The target was [citrate [pro-3S]-lyase] ligase from Enterobacterales.

Target sequence: MDTVFSLINRSDHQQIAEITRFLRANDLNIDTTVEVFITVSRNEKLLACGGIAGNIIKCVAISEQVRGEGLALTLATELVNLAYERHHSHLFIYTKTKNESLFKACGFYPIASVPDIVVLMENSDCRLSRYAKQLSQLRQPGQKGSPTP

Starting minibinder sequence: QKAAQIALVKAVIQYLIRQLASAGGGAGGLDFNDDDEEANEEIRRAYENLKRKLKKYEEDEDEEDEEEEEELQRASDRFISAIPRKLQRLKQRQ

Co-folded model of the target and the binder:
């Protein structure tokens, strides 16, 4: 039983059409801003995919039959690594809530959600809240003796 | 599904505006007093465009308008993506 991970450029119209049908079967619409997809196939049947649009990971669909095999975590890891290889360090992920634990394992943290439907996540090392906190501390001269929240 | 998308965009706006305000953007999050006027204007335009698309999407009773939904998502993505560069520039000027 051969499992194949493939990198699909948006210009590969045949594969994009297959990805579009797979996303629709998973209640997702393909997003034309996605530049590249990673797909997981077995016996030429598409079982999972995810896409990258700049610094945003989206269009993640994972069939139930691959969730228990470690392939979902591998897909999530490969998506994140691909985004880093494409020179993005501050990443965001839109995904269904059932995928949240996969991306938590990759070092992401939820920042906005609709319960049981969708979540937006941010990589923990680049949190906007941390940058904002650091900047606010630098703007407070004579901060000695002030409690930190 | 339309209600879920609206709720998500509102939560994203709330989160991001709060972070911008904490980073020196004033009470409304968008008033940076620095010489990075191009980035500041880009963020303001992205935010205003997002608010406009959200209002239009909320007021439209057509649940099947995929173009309007895609426009809202694109506006949200643009707002999200503009912010890390601005905060990075602020950090570099320290």
């Amino acid at each position: 039983m051969d499992t194949v991970f493939s990198l699909i450029n948006r210009s590969d119209h045949q594969q994009i059409a297959e990805i579009t049908r797979f996303l629709r079967a998973n209640d997702l619409n393909i997003d034309t801003t996605v530049e590249v997809f990673i797909t997981v196939s077995r016996n030429e049947k598409l079982l999972a995919c995810g896409g990258i649009a700049g610094n945003i990971i989206k269009c993640v669909a994972i069939s139930e039959q691959v969730r228990g095999e470690g392939l979902a975590l591998t897909l999530a890891t490969e998506l994140v690594n691909l985004a880093y290889e494409r020179h993005h360090s501050h990443l965001f992920i839109y995904t269904k809530t059932k995928n949240e634990s996969l991306f938590k394992a990759c070092g992401f943290y939820p920042i906005a959600s609709v319960p049981d439907i969708v979540v937006l996540m941010e990589n923990s090392d680049c949190r906007l809240s941390r940058y904002a906190k650091q900047l606010s501390q630098l703007r407070q001269p004579g901060q000695k003796g002030s409690p930190t929240p | 599904q339309k209600a879920a998308q609206i709720a998500l965009v509102k939560a994203v706006i709330q989160y991001l505006i709060r972070q911008l305000a904490s980073a020196g953007g004033g009470a409304g999050g968008l008033d940076f007093n620095d010489d990075d006027e191009e980035a500041n204007e880009e963020i303001r335009r992205a935010y205003e465009n997002l608010k406009r698309k959200l209002k239009k999407y909320e007021e439209d009773e057509d649940e099947e308008d995929e173009e309007e939904e895609e426009e809202l998502q694109r506006a949200s993505d643009r707002f999200i993506s503009a912010i890390p560069r601005k905060l990075q520039r602020l950090k570099q000027r320290q």

All structures and outcomes described here were computational predictions rather than laboratory measurements.

## Trial 1

The starting design received G24Y+E70T+D77Y+Q94F. Binder D77 had formed a salt bridge with target K58, beside I56 and the like-charged D31, and binder E70 had hydrogen-bonded to target T32. Binder loop residues G24 and Q94 had grazed target R139 and L135/L138, respectively. The change greatly decreased predicted affinity. No reliable binding mode emerged, possibly because target K58 lost its charge partner.

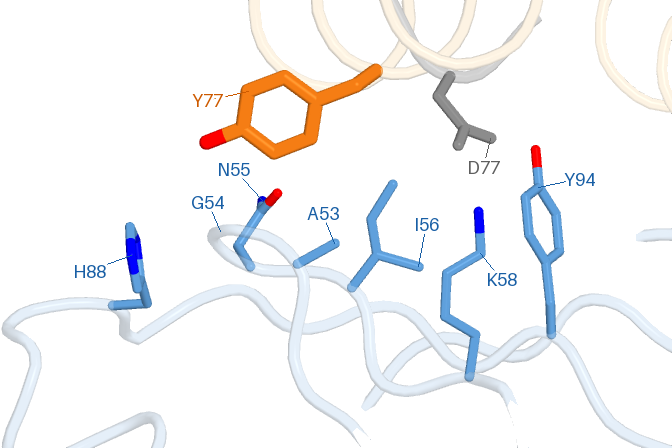
Binder D77Y near target I56, K58 and Y94, with the old side chain gray, the new one orange and target residues blue. Dashes in these pictures mark polar contacts in a single prediction; the text counts only contacts that most of the models share.

## Trial 2

N33D+Q88R altered a loop position and a helix 3 position, neither in stable contact with the target. The variant was predicted to engage the target less strongly than the current lead, still the starting design. Neither new side chain made a lasting contact, so the interface offered no explanation.

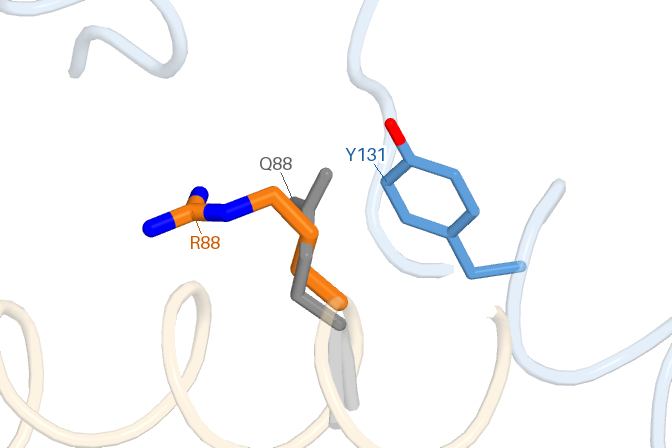
Binder Q88R beside target Y131.

## Trial 3

L8Y+Q88V replaced the noncontacting Q88 and a helix 1 leucine that had rested against target Y94, A112, S113 and V118. Given this pair, binding was expected to be greatly diminished. The binder could not be placed with confidence. A larger, more polar tyrosine may have suited the leucine's site poorly, although its effect was not isolated.

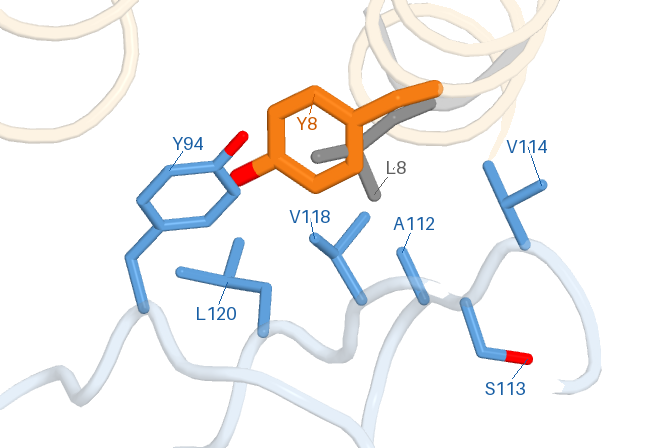
Binder L8Y among target Y94, A112, S113 and V118.

## Trial 4

A7G+L8F+Y15D+A23I altered helix 1. Binder L8 had occupied the site beside target Y94, and binder Y15 had contacted target I111 and hydrogen-bonded to E122. The alanines had lightly touched target V114 (binder A7) and A132, L135 and R139 (binder A23). The change sharply lowered modelled affinity.

Binder F8 exchanged target A112 and S113 for V114, V119 and L120, and binder I23 met target Y131 and A132. Binder D15 retained only target I111, while G7 made no stable contact. Glycine and aspartate, both poor helix formers, may have destabilized the helix.

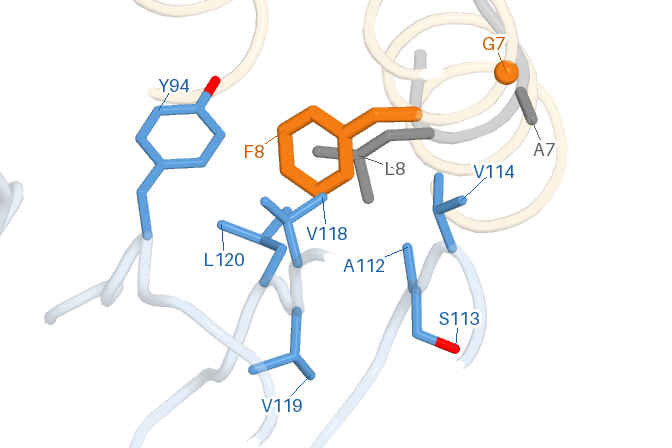
Binder L8F+A7G near target Y94, V114, V118 and L120.

## Trial 5

Y15W+Q73L replaced two hydrogen-bonding residues: binder Y15 had bonded to target E122, and binder Q73 to target Y94. The variant engaged the target far less strongly in the prediction than the current lead did. No dependable complex was obtained. Leucine could not supply glutamine's hydrogen bond and tryptophan added bulk, either of which might have contributed.

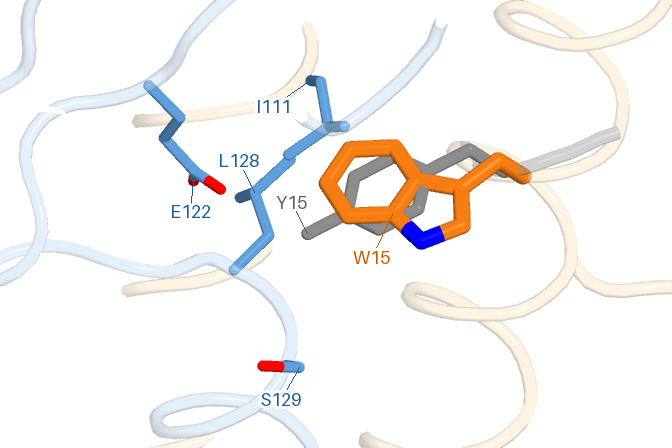
Binder Y15W, superimposed on the earlier design's pose, near target I111 and E122.

## Trial 6

In A4L+A7Y+R74H, binder A4 had contacted target I117, binder A7 had brushed target V114, and binder R74 had hydrogen-bonded to target T32 while touching T33. Binding was expected to be much weaker. Binder L4 and Y7 lay against the same partners, but binder H74 kept only target T33. Elsewhere, binder E70 gained packing with target T32 and binder L8 lost target A112. The missing hydrogen bond, or displacement of helix 1 by larger side chains, could have been responsible.

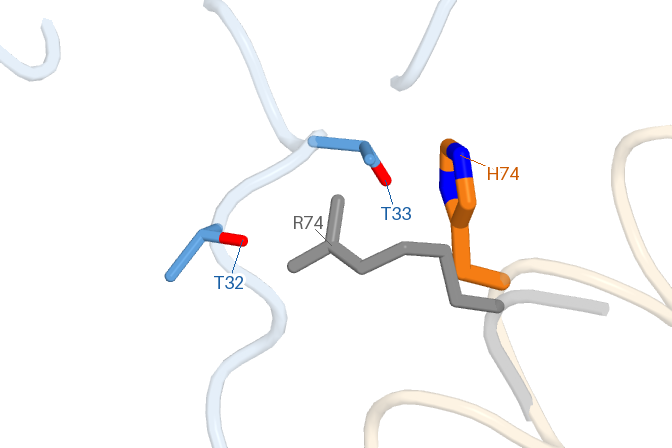
Binder R74H beside target T32 and T33.

## Trial 7

Before S22A+E70Q+K91L, binder S22 had grazed target A132 and S136, binder E70 had bonded to target T32, and binder K91 had leaned on target Y131. The change increased predicted affinity, and this variant became the current lead.

Binder L91 spanned target Y131, Q134 and L135, binder Q70 added a hydrogen bond to the target I30 backbone, and A22 remained peripheral. Binder A23 also reached target L135 and binder E69 bonded to target N29, although binder Y15 lost its bond to target E122. Leucine plausibly suited the largely nonpolar helical face, and glutamine could donate a hydrogen bond where glutamate could not, but their contributions were not separated.

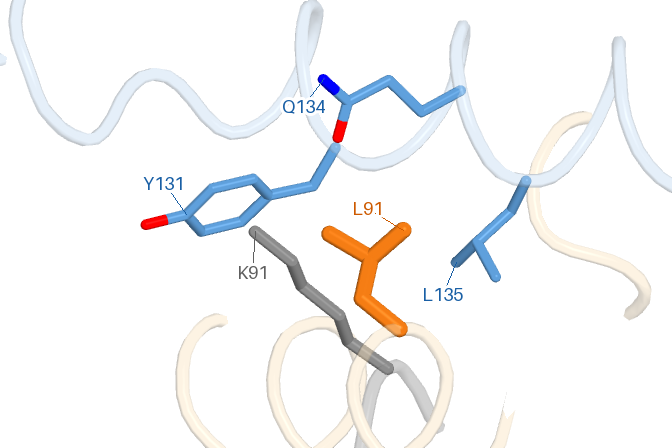
Binder K91L against target Y131, Q134 and L135.

## Trial 8

Y15Q+S81Q+L91A was applied to the new lead, whose Y15 had touched target I111, whose S81 had bonded to target N55, and whose L91 had covered target Y131, Q134 and L135. The variant was predicted to bind less strongly than the current lead. Binder Q15 added target A112 and binder Q81 added target I56, but binder A91 reached only target Y131. Reduced coverage of the target helix may have outweighed the gains.

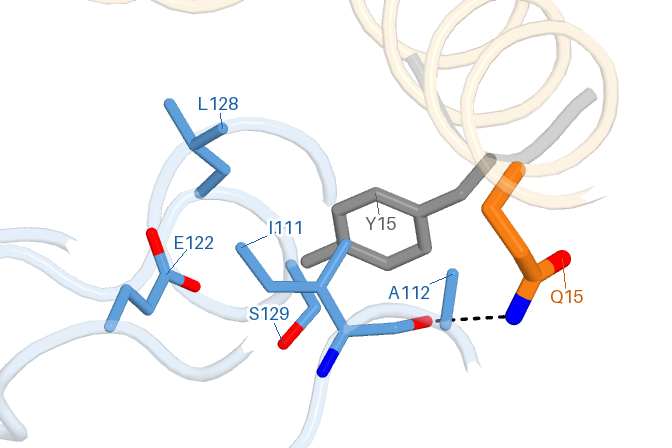
Binder Y15Q near target I111 and A112.

## Trial 9

Y15M+L91M replaced the tyrosine on target I111 and the leucine on target Y131, Q134 and L135. Given these substitutions, expected binding fell steeply. Binder M15 kept target I111, but binder M91 had no stable partner, and binder Q70 lost its bond to target T32. Flexible methionine perhaps settled against the target helix less readily than leucine.

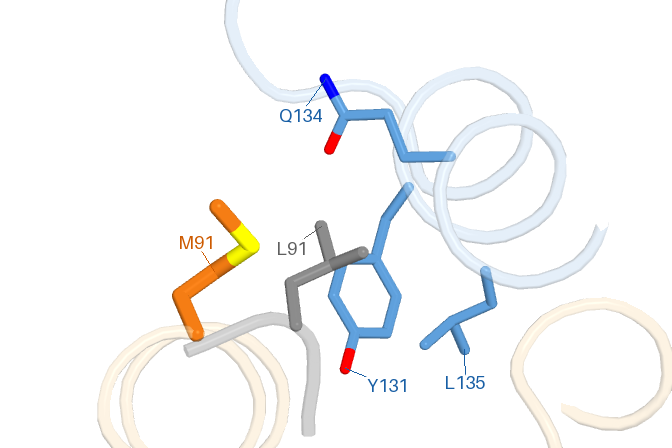
Binder L91M near target Y131, Q134 and L135.

## Trial 10

In Q1K+Y15L+A23L, binder Q1 had skimmed target D27, binder Y15 had contacted target I111, and binder A23 had sat against target A132 and L135. The change greatly reduced computed affinity. Binder K1 packed against target D27 and binder L15 retained target I111, but binder L23 lost target L135. The hydrogen bond from binder Q73 to target Y94 also disappeared, suggesting a shift that extended beyond the substituted sites.

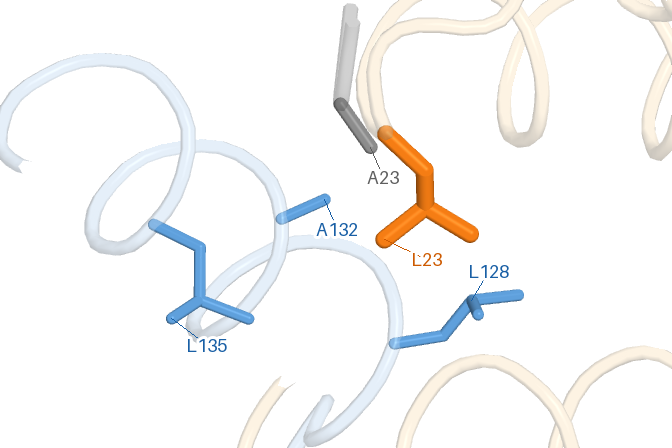
Binder A23L near target A132 and L135.

## Trial 11

L8Y+Y15K+E66D replaced the leucine among target Y94, S113, V114 and V118, the tyrosine on target I111, and a glutamate salt-bridged to target R24. The variant was predicted to engage the target less strongly than the current lead.

Binder Y8 fitted against target Y94, V118 and L120, and binder K15 kept target I111. Binder D66 only grazed target N29, probably being too short for the salt bridge. Target Y94 gained a hydrogen bond from binder Q5 but lost those from binder Q73 and S76, suggesting that the added ring disturbed its surroundings.

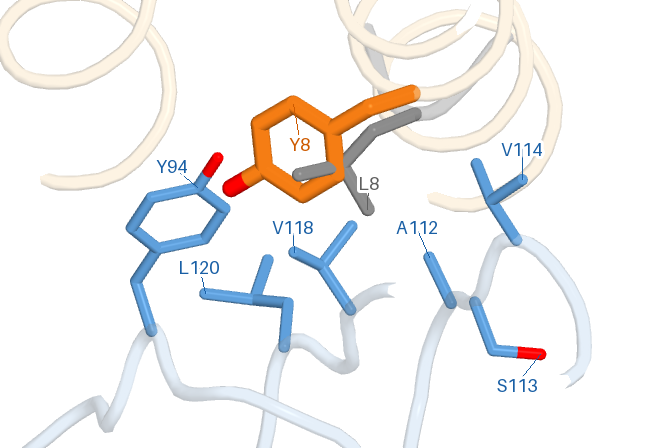
Binder L8Y among target Y94, V118 and L120.

## Trial 12

A4K+D77M+L87F altered the alanine on target I117, the aspartate paired with target K58, and the leucine on target Y131 and L135. Binding was expected to be greatly diminished. The prediction yielded no trustworthy placement. Loss of the salt bridge was again a plausible cause, as was crowding by the larger lysine or phenylalanine.

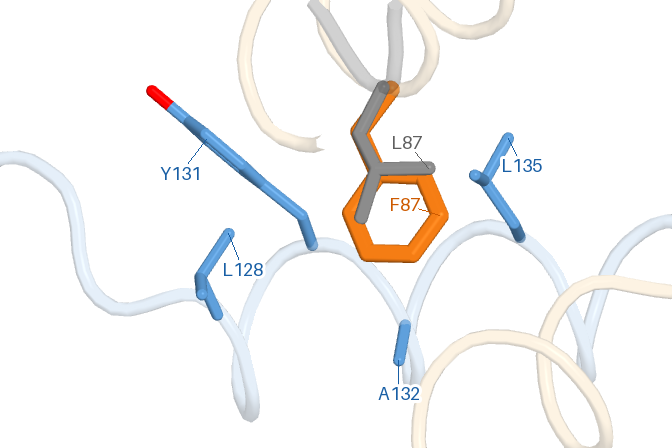
Binder L87F near target L128, Y131 and L135.

## Trial 13

Before V12I+I80L+P84A+Q88R, binder V12 had touched target L120, binder I80 had met target F92 and Y94, and binder P84 had contacted target H90, F92 and L128. Binder Q88 had hydrogen-bonded to target Y131. The change raised predicted affinity, and all four substitutions were carried forward.

Binder I12 extended to target Y94, while binder L80 kept only target F92. Binder A84 made only glancing contacts, and binder R88 lay against target Y131. Isoleucine may have filled the nonpolar interface better, and removing proline may have regularized helix 3. Neither effect was isolated, and the contacts, several of which were lost, did not by themselves explain the gain.

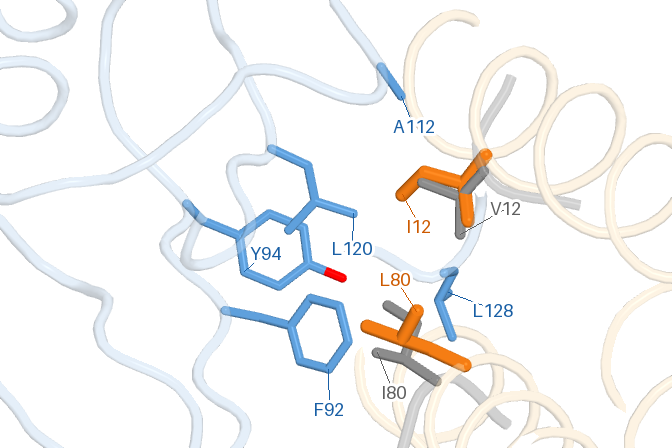
Binder I80L+V12I near target F92, Y94 and L120.

## Trial 14

Q73D+R88Y replaced the glutamine hydrogen-bonded to target Y94 and the arginine resting on target Y131. The variant was modelled as binding far less strongly than the current lead. Its position on the target was unresolved. The shorter, charged aspartate might have failed to reproduce glutamine's interaction, although the new tyrosine could also have contributed.

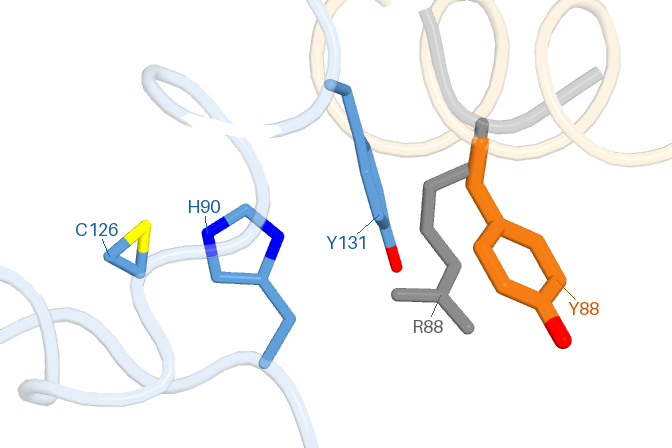
Binder R88Y near target H90 and Y131.

## Trial 15

In Q19E+D77A+L90Y, binder Q19 had touched target S129 and binder L90 had touched target L135. Binder D77 had paired with target K58, contacted I56 and hydrogen-bonded to Y94. Expected binding dropped sharply. No credible arrangement was found, perhaps because alanine could provide neither of aspartate's polar interactions.

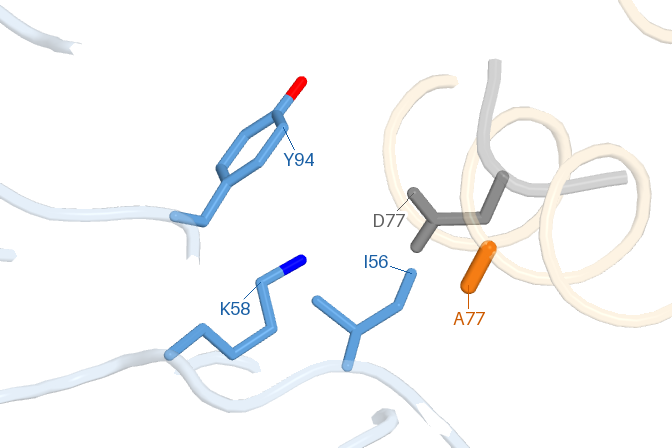
Binder D77A near target I56, K58 and Y94.

## Trial 16

Y15F+D77F+L87A changed the tyrosine on target I111, the aspartate linking target K58 and Y94, and the leucine on target L128 and Y131. The change greatly decreased predicted affinity. As in every trial that removed binder D77, the complex could not be modelled reliably. This pointed to a need for the carboxylate, though truncating the leucine may also have cost packing.

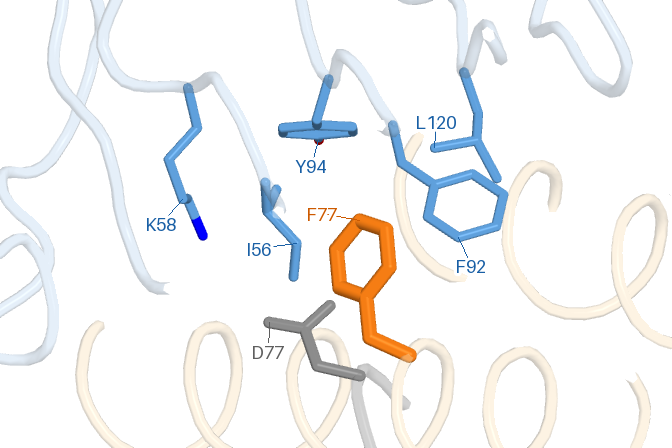
Binder D77F near target I56, K58, F92 and Y94.

## Trial 17

S81N+I83V altered two helix 3 residues that had no persistent target contact in the current lead. The variant was predicted to engage the target more strongly and was retained. Binder N81 hydrogen-bonded to target N55, while binder V83 remained without a stable partner. Binder L80 gained target L120, and binder A23 lost target A132. Asparagine's longer reach probably restored the bond that serine had lost, but valine could also have adjusted the packing.

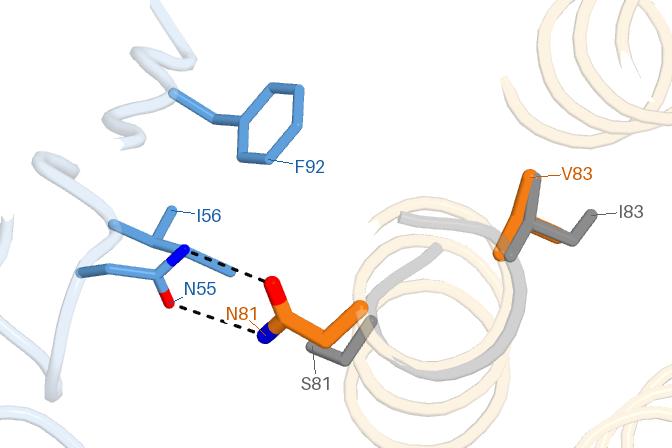
Binder S81N+I83V near target N55, I56 and F92.

## Final design and target preferences

The best design came from trial 17 and carried V12I+S22A+E70Q+I80L+S81N+I83V+P84A+Q88R+K91L. Its interface was modelled with confidence, and its predicted binding was far better than that of the starting design.

Final sequence: QKAAQIALVKAIIQYLIRQLAAAGGGAGGLDFNDDDEEANEEIRRAYENLKRKLKKYEEDEDEEDEEEEQELQRASDRFLNAVARKLRRLLQRQ

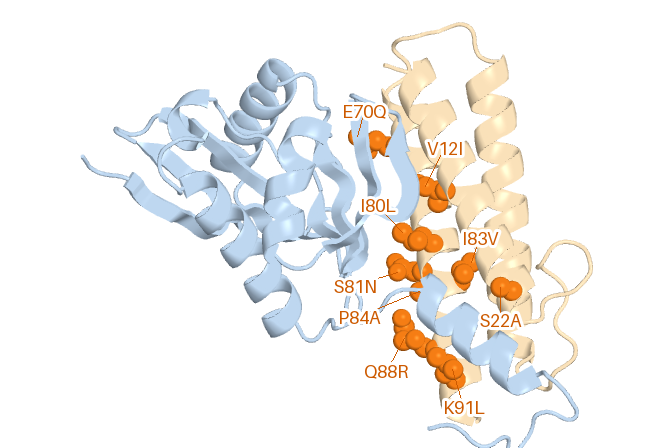
The final complex, with the target pale blue, the binder pale orange and side chains differing from the start as orange spheres.

The predictions favored aliphatic side chains over two nonpolar target surfaces. Binder L8, I12 and L80 covered the target strands around F92, Y94, V118 and L120, while binder L87, L90 and L91 covered the target helix at L128, Y131 and L135. Along helix 1, they favored keeping small residues at binder positions 4, 7 and 23, and binder Y15 against target I111.

The preferred polar contacts came from helix 3. Acidic binder D77 and E66 paired with target K58 and R24, respectively. Amides supplied hydrogen bonds from binder Q70 to target I30 and T32, from binder Q73 to target Y94, and from binder N81 to target N55.

The predictions disfavored replacing binder D77, Q73 or Y15, placing aromatic rings at position 8, enlarging the helix 1 alanines, and exchanging L91 for alanine or methionine. Because every trial combined substitutions, these preferences for individual positions remained inferences.